Student: The target is the FAD assembly factor SdhE, with this sequence: MDEVELKRIIWRSRRGLLELDLQLERFVNEVLPTLNEQELAVYEQILMLPDWDFLEYVNGKSVCPDPELAEMIARIAAANAGSHGETNNNAAGIAERTTEAL

The starting design is a 75-residue minibinder: SERLIRRFEREVARFFRREGFRKVRAAQNAFGGLYRKLLDEIDSEEVFERAYRRLHRVPDRHLARVRRREAAAAQ

Co-folded model of the target and the binder:
Amino acid sequence: MDEVELKRIIWRSRRGLLELDLQLERFVNEVLPTLNEQELAVYEQILMLPDWDFLEYVNGKSVCPDPELAEMIARIAAANAGSHGETNNNAAGIAERTTEAL
Amino acid sequence: SERLIRRFEREVARFFRREGFRKVRAAQNAFGGLYRKLLDEIDSEEVFERAYRRLHRVPDRHLARVRRREAAAAQ
Repeated sequence: MDEVELKRIIWRSRRGLLELDLQLERFVNEVLPTLNEQELAVYEQILMLPDWDFLEYVNGKSVCPDPELAEMIARIAAANAGSHGETNNNAAGIAERTTEAL
Repeated sequence: SERLIRRFEREVARFFRREGFRKVRAAQNAFGGLYRKLLDEIDSEEVFERAYRRLHRVPDRHLARVRRREAAAAQ
């Protein structure tokens, strides 16, 4: 995958629904760059989901009926879960990283 | 550019006038679809960040109207 395609996937990952954007943060930063072409195609299908449906799937409130999408959604949820016990301030973490980059 | 972002804002306003949403989540889901479509016209990180800051959520005035309709229907 070239850098332009990856950048557009990253832009589409910022949904404008704050809770969903926070849930996606770690996955987008740490896991997304490691996906192969097949895995990226699955993630792009997930990006087509309505925002509230996507959020409910990531939070475990509902189960996505497509098994391939559901497996990737579980990876998204797992990526975020690891930081919970060490002060889960995702908004503060995002701002801190952005500020240092600038 | 500012001109592009102002066009997007006008398209969002027209969209909400036309659609007559009665449920907040439906309005938010539909906005997400429109927003992603508008992102296809963006070709730089700078313009994306400006668009995100200006358009990352349904404008409050449009959403407030939908909230009132939804609350009234629930009574």

Where does it sit?

Tutor: The site includes an arginine-rich stretch of the target around W11, and a more acidic patch around W52. The binder's second helix spans both, while the following loop and third helix lie along the arginine-rich stretch. Every structure and binding outcome here is computed, with nothing measured.

Student: What happens in the first round, with L39F+S44D?

Tutor: That variant is expected to be a much weaker binder, so the start remains the incumbent, our best design so far. Binder L39, in helix 2, rests against target R12, and loop residue S44 grazes target W11. With the larger ring and added charge there is no reliable placement, so contacts cannot show which substitution is responsible.

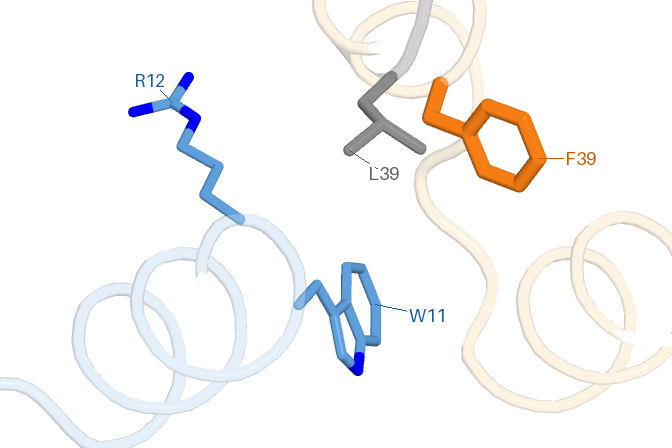
L39F beside target W11 and R12, with the old side chain gray, the new one orange and target residues blue. Here and below, any dashes link polar atoms that lie close in one sampled model; the text follows the consensus of the predictions, so the two can differ.

Student: What about Y35L+S44D+F48L+P59A?

Tutor: We expect a stronger binder, and it becomes the incumbent. In helix 3, L48 keeps the phenylalanine's contact with target W11 but leaves R14. Binder position 35 now brushes target R15 and G16 instead of R14, D44 stays marginal, and position 59 stays out of contact. Binder Q28 trades its hydrogen bond to target W52 for one to the G16 backbone and meets L17. Binder F31 also reaches G16, while I42 leaves target W11. Smaller side chains may let the helices settle differently, but no single substitution can take the credit.

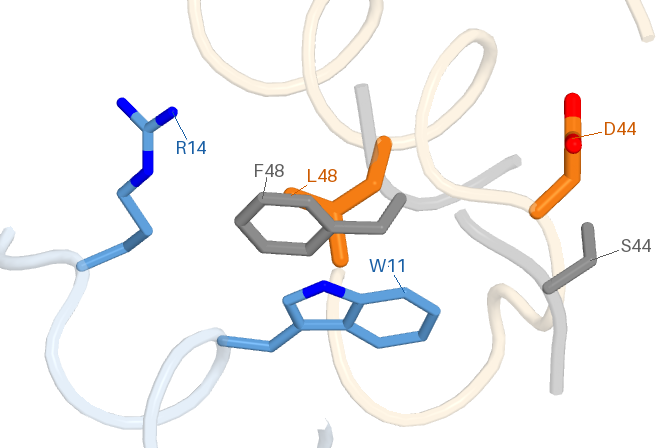
F48L and S44D with target W11 and R14.

Student: How does Q28I+L48I+E49D+H56N compare?

Tutor: It is expected to be a far weaker binder and is dropped. The pose changes. Binder position 28 moves from target G16, L17 and W52 to W11 and R14, and position 48 leaves W11 to skim target V4. The acid at 49 pairs with target K7 instead of R14, and position 56 moves from target R15, G16 and L18 to K7, I10 and W11. These new contacts apparently cannot replace the old ones.

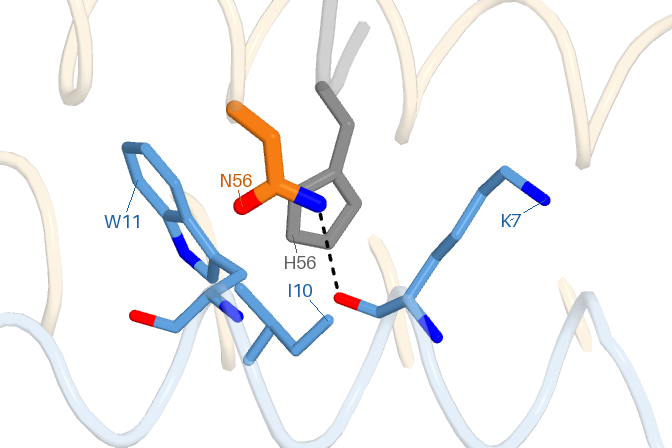
H56N with target K7, I10 and W11, the old binder overlaid on the new pose.

Student: And R25I+I42E+D44I+Y52Q?

Tutor: A much weaker binder is expected, so the incumbent stays. Binder R25 normally lies against target W52 and pairs with D53 and E56, the I42 backbone bonds to target R8, and D44 is peripheral. Binder Y52 leans on target R14 and hydrogen-bonds to D21. Removing that arginine and tyrosine plausibly costs anchors, but the variant has no dependable pose to inspect.

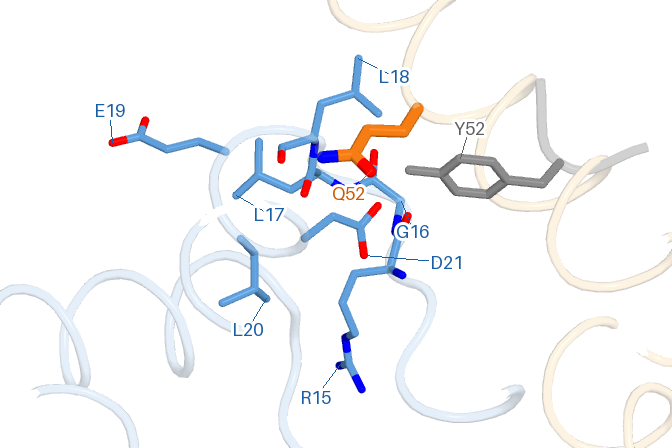
Y52Q overlaid on the earlier pose, with target residues R15 through D21.

Student: What does L39F do alone?

Tutor: This one is expected to be a much stronger binder and is carried forward. Where L39 only grazes target R14, F39 makes a backbone hydrogen bond to target R8, which binder D40 gives up. Binder Q28 regains its bond to target W52 and leaves G16 and L17. A backbone bond needs no ring, so the effect is probably indirect. Both substitutions from round one are now present, so their value depends on the background. Perhaps the smaller residues at 35 and 48 make room.

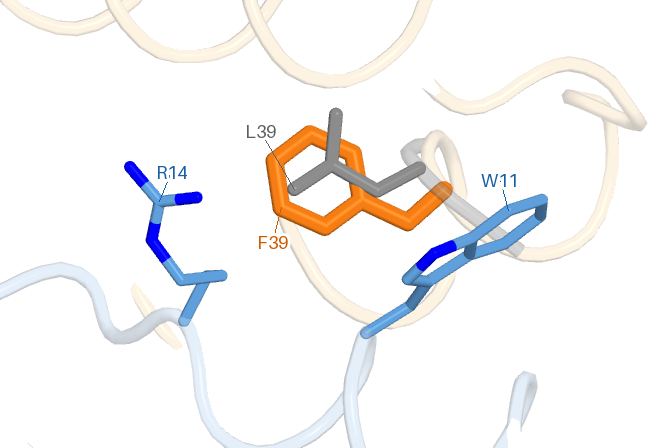
L39F with target W11 and R14, the old binder overlaid on the new pose.

Student: What comes of F39Y+L48K?

Tutor: The pair is expected to make a far weaker binder and is discarded. The incumbent has F39 bonded to target R8 and L48 against target W11, whereas the variant cannot be placed with confidence. A charged lysine may suit that tryptophan less than leucine does, though the added hydroxyl could also matter.

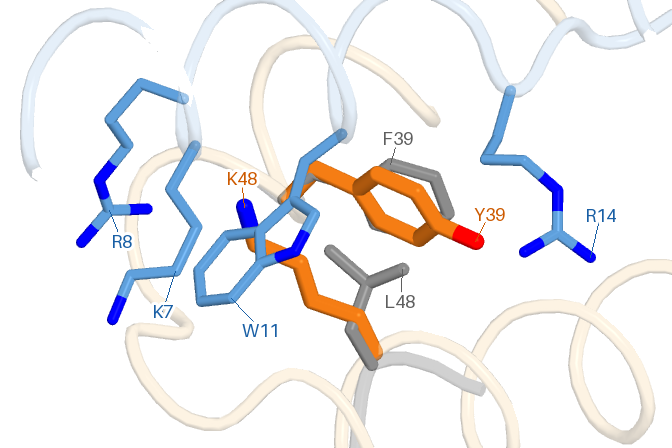
F39Y+L48K overlaid on the earlier pose, with target K7, R8, W11 and R14.

Student: And D43M, in the loop?

Tutor: It is expected to be about as strong a binder, and the incumbent keeps D43. Aspartate and methionine both merely skim target R8 and W11, which suggests the charge contributes little here.

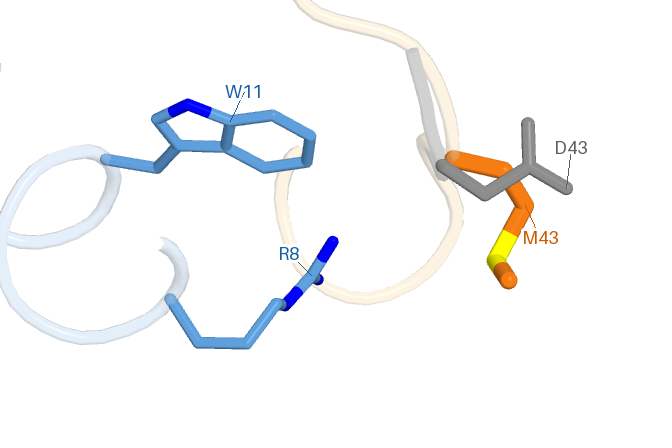
D43M with target R8 and W11.

Student: How does F15L+G33A fare?

Tutor: The expectation is a stronger binder, and both substitutions are kept. Neither position 15, in helix 1, nor 33, in helix 2, holds a lasting target contact before or after. Binder Q28 picks up target L17, and binder E45 eases off target W11. Alanine favors a helix more than glycine does, and leucine may alter internal packing, so any benefit probably comes through the binder's fold.

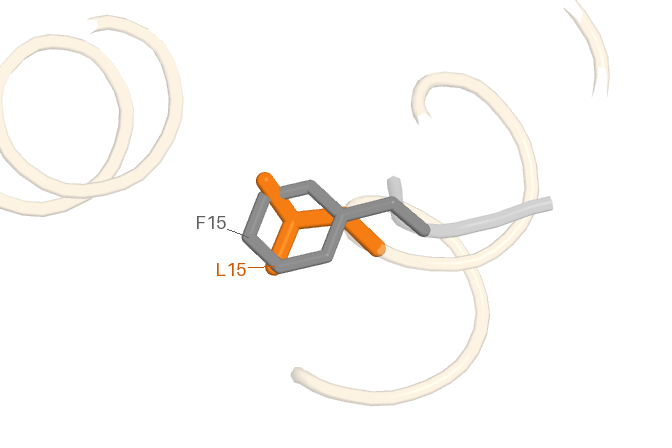
F15L, with no target residue near enough to draw.

Student: What about R25K+Q28K+N29V+Y52W?

Tutor: Expect a much weaker binder, leaving the incumbent in place. Binder R25, Q28 and N29 surround target W52, with N29 hydrogen-bonding to the backbone there and at D51. Valine's side chain cannot do that, and tryptophan at binder position 52 lacks tyrosine's hydroxyl for target D21. These are only possible causes, since no trustworthy pose emerges.

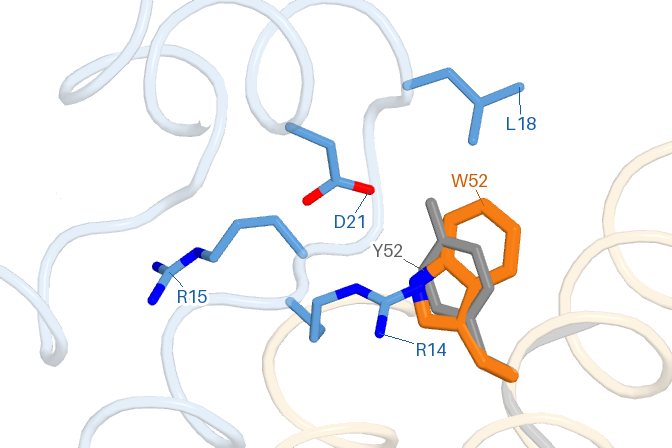
Y52W overlaid on the earlier pose, with target R14, R15, L18 and D21.

Student: What does the round with L35A+D43Y give?

Tutor: It too is expected to be a far weaker binder and is set aside. Binder Y43 now rests on target R8, and binder D40 pairs with that arginine. However, A35 loses leucine's light touch on target R15 and G16, and Q28 shifts its hydrogen bond from target W52 to G16. Added contacts need not outweigh what is disturbed.

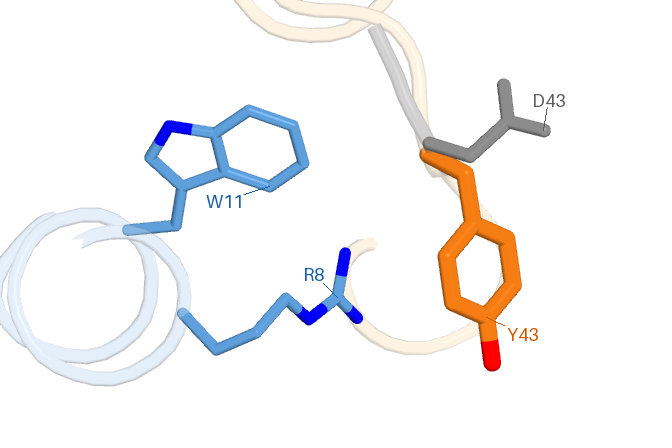
D43Y with target R8 and W11.

Student: And N29D+R65E?

Tutor: The incumbent holds, as this is expected to be a much weaker binder. D29 keeps asparagine's contacts with target P50, D51 and W52, and position 65 stays off the target, though Q28 again swaps target W52 for G16 as its bonding partner. A negative charge beside target D51 may be unfavorable, but R65E also makes the binder less positive.

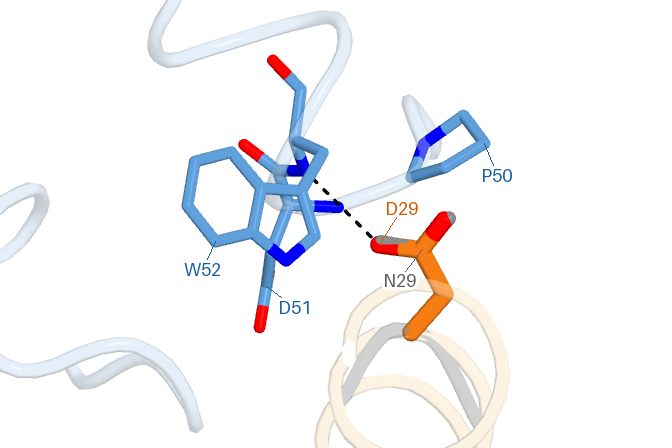
N29D with target P50, D51 and W52, the old binder overlaid on the new pose.

Student: How about N29D+F39Y+L48V+H62E?

Tutor: Again we expect a far weaker binder, and nothing is kept. Y39 adds contacts with target W11, R12 and the R14 backbone, V48 still meets W11, and position 62 remains out of contact. D29 keeps its backbone bonds but sits close to target D51, which fits the repulsion idea. Binder D40 also loses its salt bridge to target R12, and binder Y52 leaves target L18.

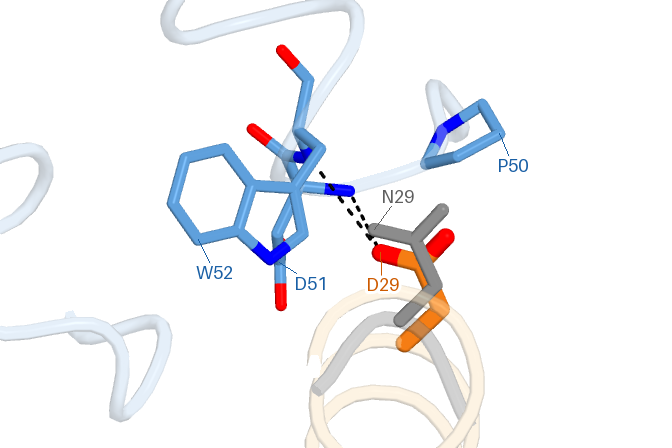
N29D with target P50, D51 and W52.

Student: What does A64P do?

Tutor: It is expected to give a weaker binder, so alanine stays. Neither residue has a persistent target contact. Proline lacks the backbone hydrogen that a helix uses, so it probably disturbs helix 3.

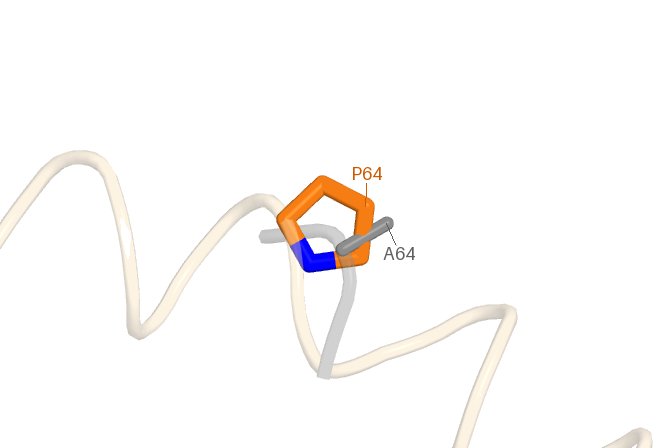
A64P, with no target residue close enough to show.

Student: And E45I?

Tutor: A far weaker binder is expected, and E45 is retained. In helix 3, isoleucine presses on target W11, which glutamate only brushes. The contacts do not explain this outcome.

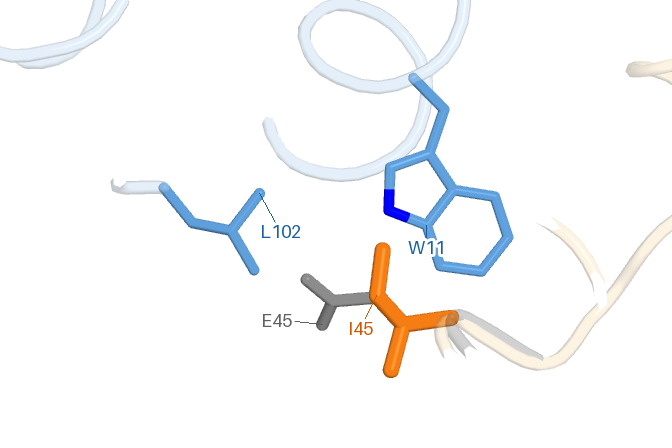
E45I with target W11 and L102, the old binder overlaid on the new pose.

Student: What follows from R25K+Q28Y+R36H+D43P?

Tutor: This combination is expected to be a much weaker binder and is not adopted. K25 preserves arginine's contacts with target W52 and E56, but Y28 lies against W52 without glutamine's hydrogen bond. H36 bonds to target R15 but loses the salt bridge to D51. P43 drops out of contact, and neighboring I42 loses its backbone bond to target R8. The lost polar links may share the blame.

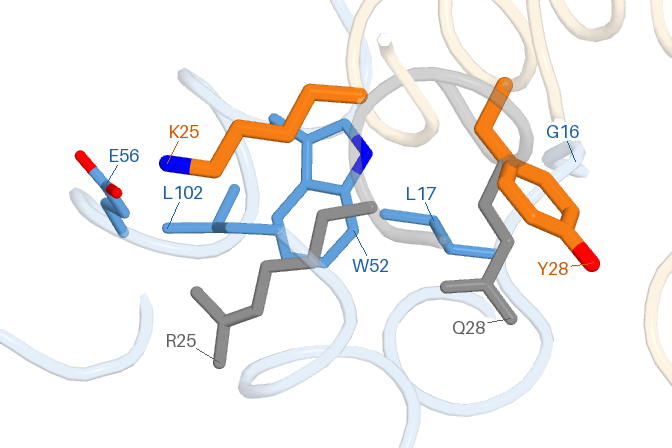
Q28Y and R25K with target G16, L17, W52, E56 and L102, the old binder overlaid on the new pose.

Student: What about Q28L alone?

Tutor: It is expected to be a far weaker binder, so glutamine stays. Leucine still touches target L17 and W52, but its side chain cannot hydrogen-bond. Binder N29 also stops packing against W52, and R25 switches from target E56 to D53. This suggests that the glutamine amide helps organize the patch.

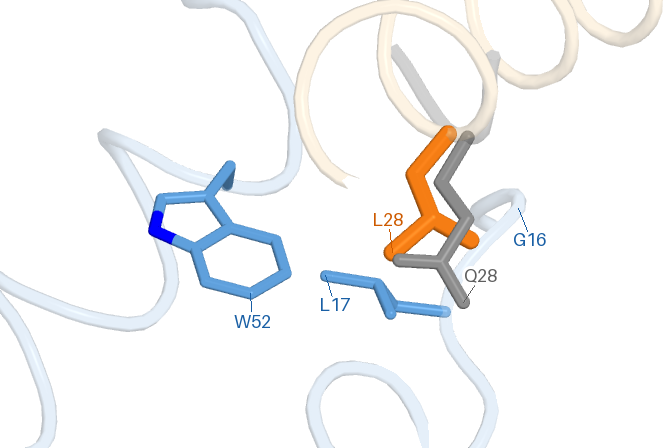
Q28L with target G16, L17 and W52.

Student: Which design is best overall?

Tutor: The one carrying F15L+G33A+Y35L+L39F+S44D+F48L+P59A. Its interface is confidently predicted, and it is expected to be a much stronger binder than the start. Its sequence is: SERLIRRFEREVARLFRREGFRKVRAAQNAFGALLRKLFDEIDDEEVLERAYRRLHRVADRHLARVRRREAAAAQ

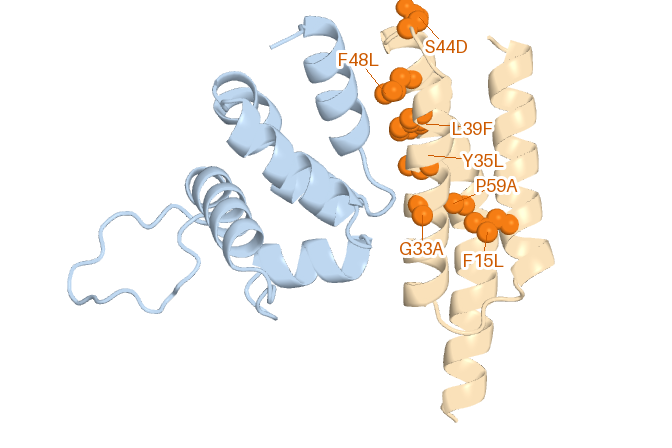
The final complex, with the target pale blue, the binder pale orange and side chains that differ from the start as orange spheres.

Student: So what does this target want from a binder?

Tutor: Around target W52, the predictions favor side chains that combine packing with polar links: a positive residue at binder 25 for target E56, and neutral amides at 28 and 29. Nearby, binder R36 pairs with target D51. Along the arginine-rich stretch, they favor hydrophobic L48 against target W11, acidic D40 and E49 for target R12 and R14, and backbone bonds from F39 and I42 to target R8. Binder F31, Y52 and H56 cover the target loop around G16, with the tyrosine bonding to D21.

Single substitutions most directly support Q28, E45 and F39, the last in a background with smaller residues at 35, 48 and 59. The other interface preferences rest on contacts or grouped changes. The predictions disfavor leucine at 28, isoleucine at 45 and proline at 64, and less certainly an acid at 29 or lysine at 48. Extra hydrophobic contact alone does not make a stronger predicted binder.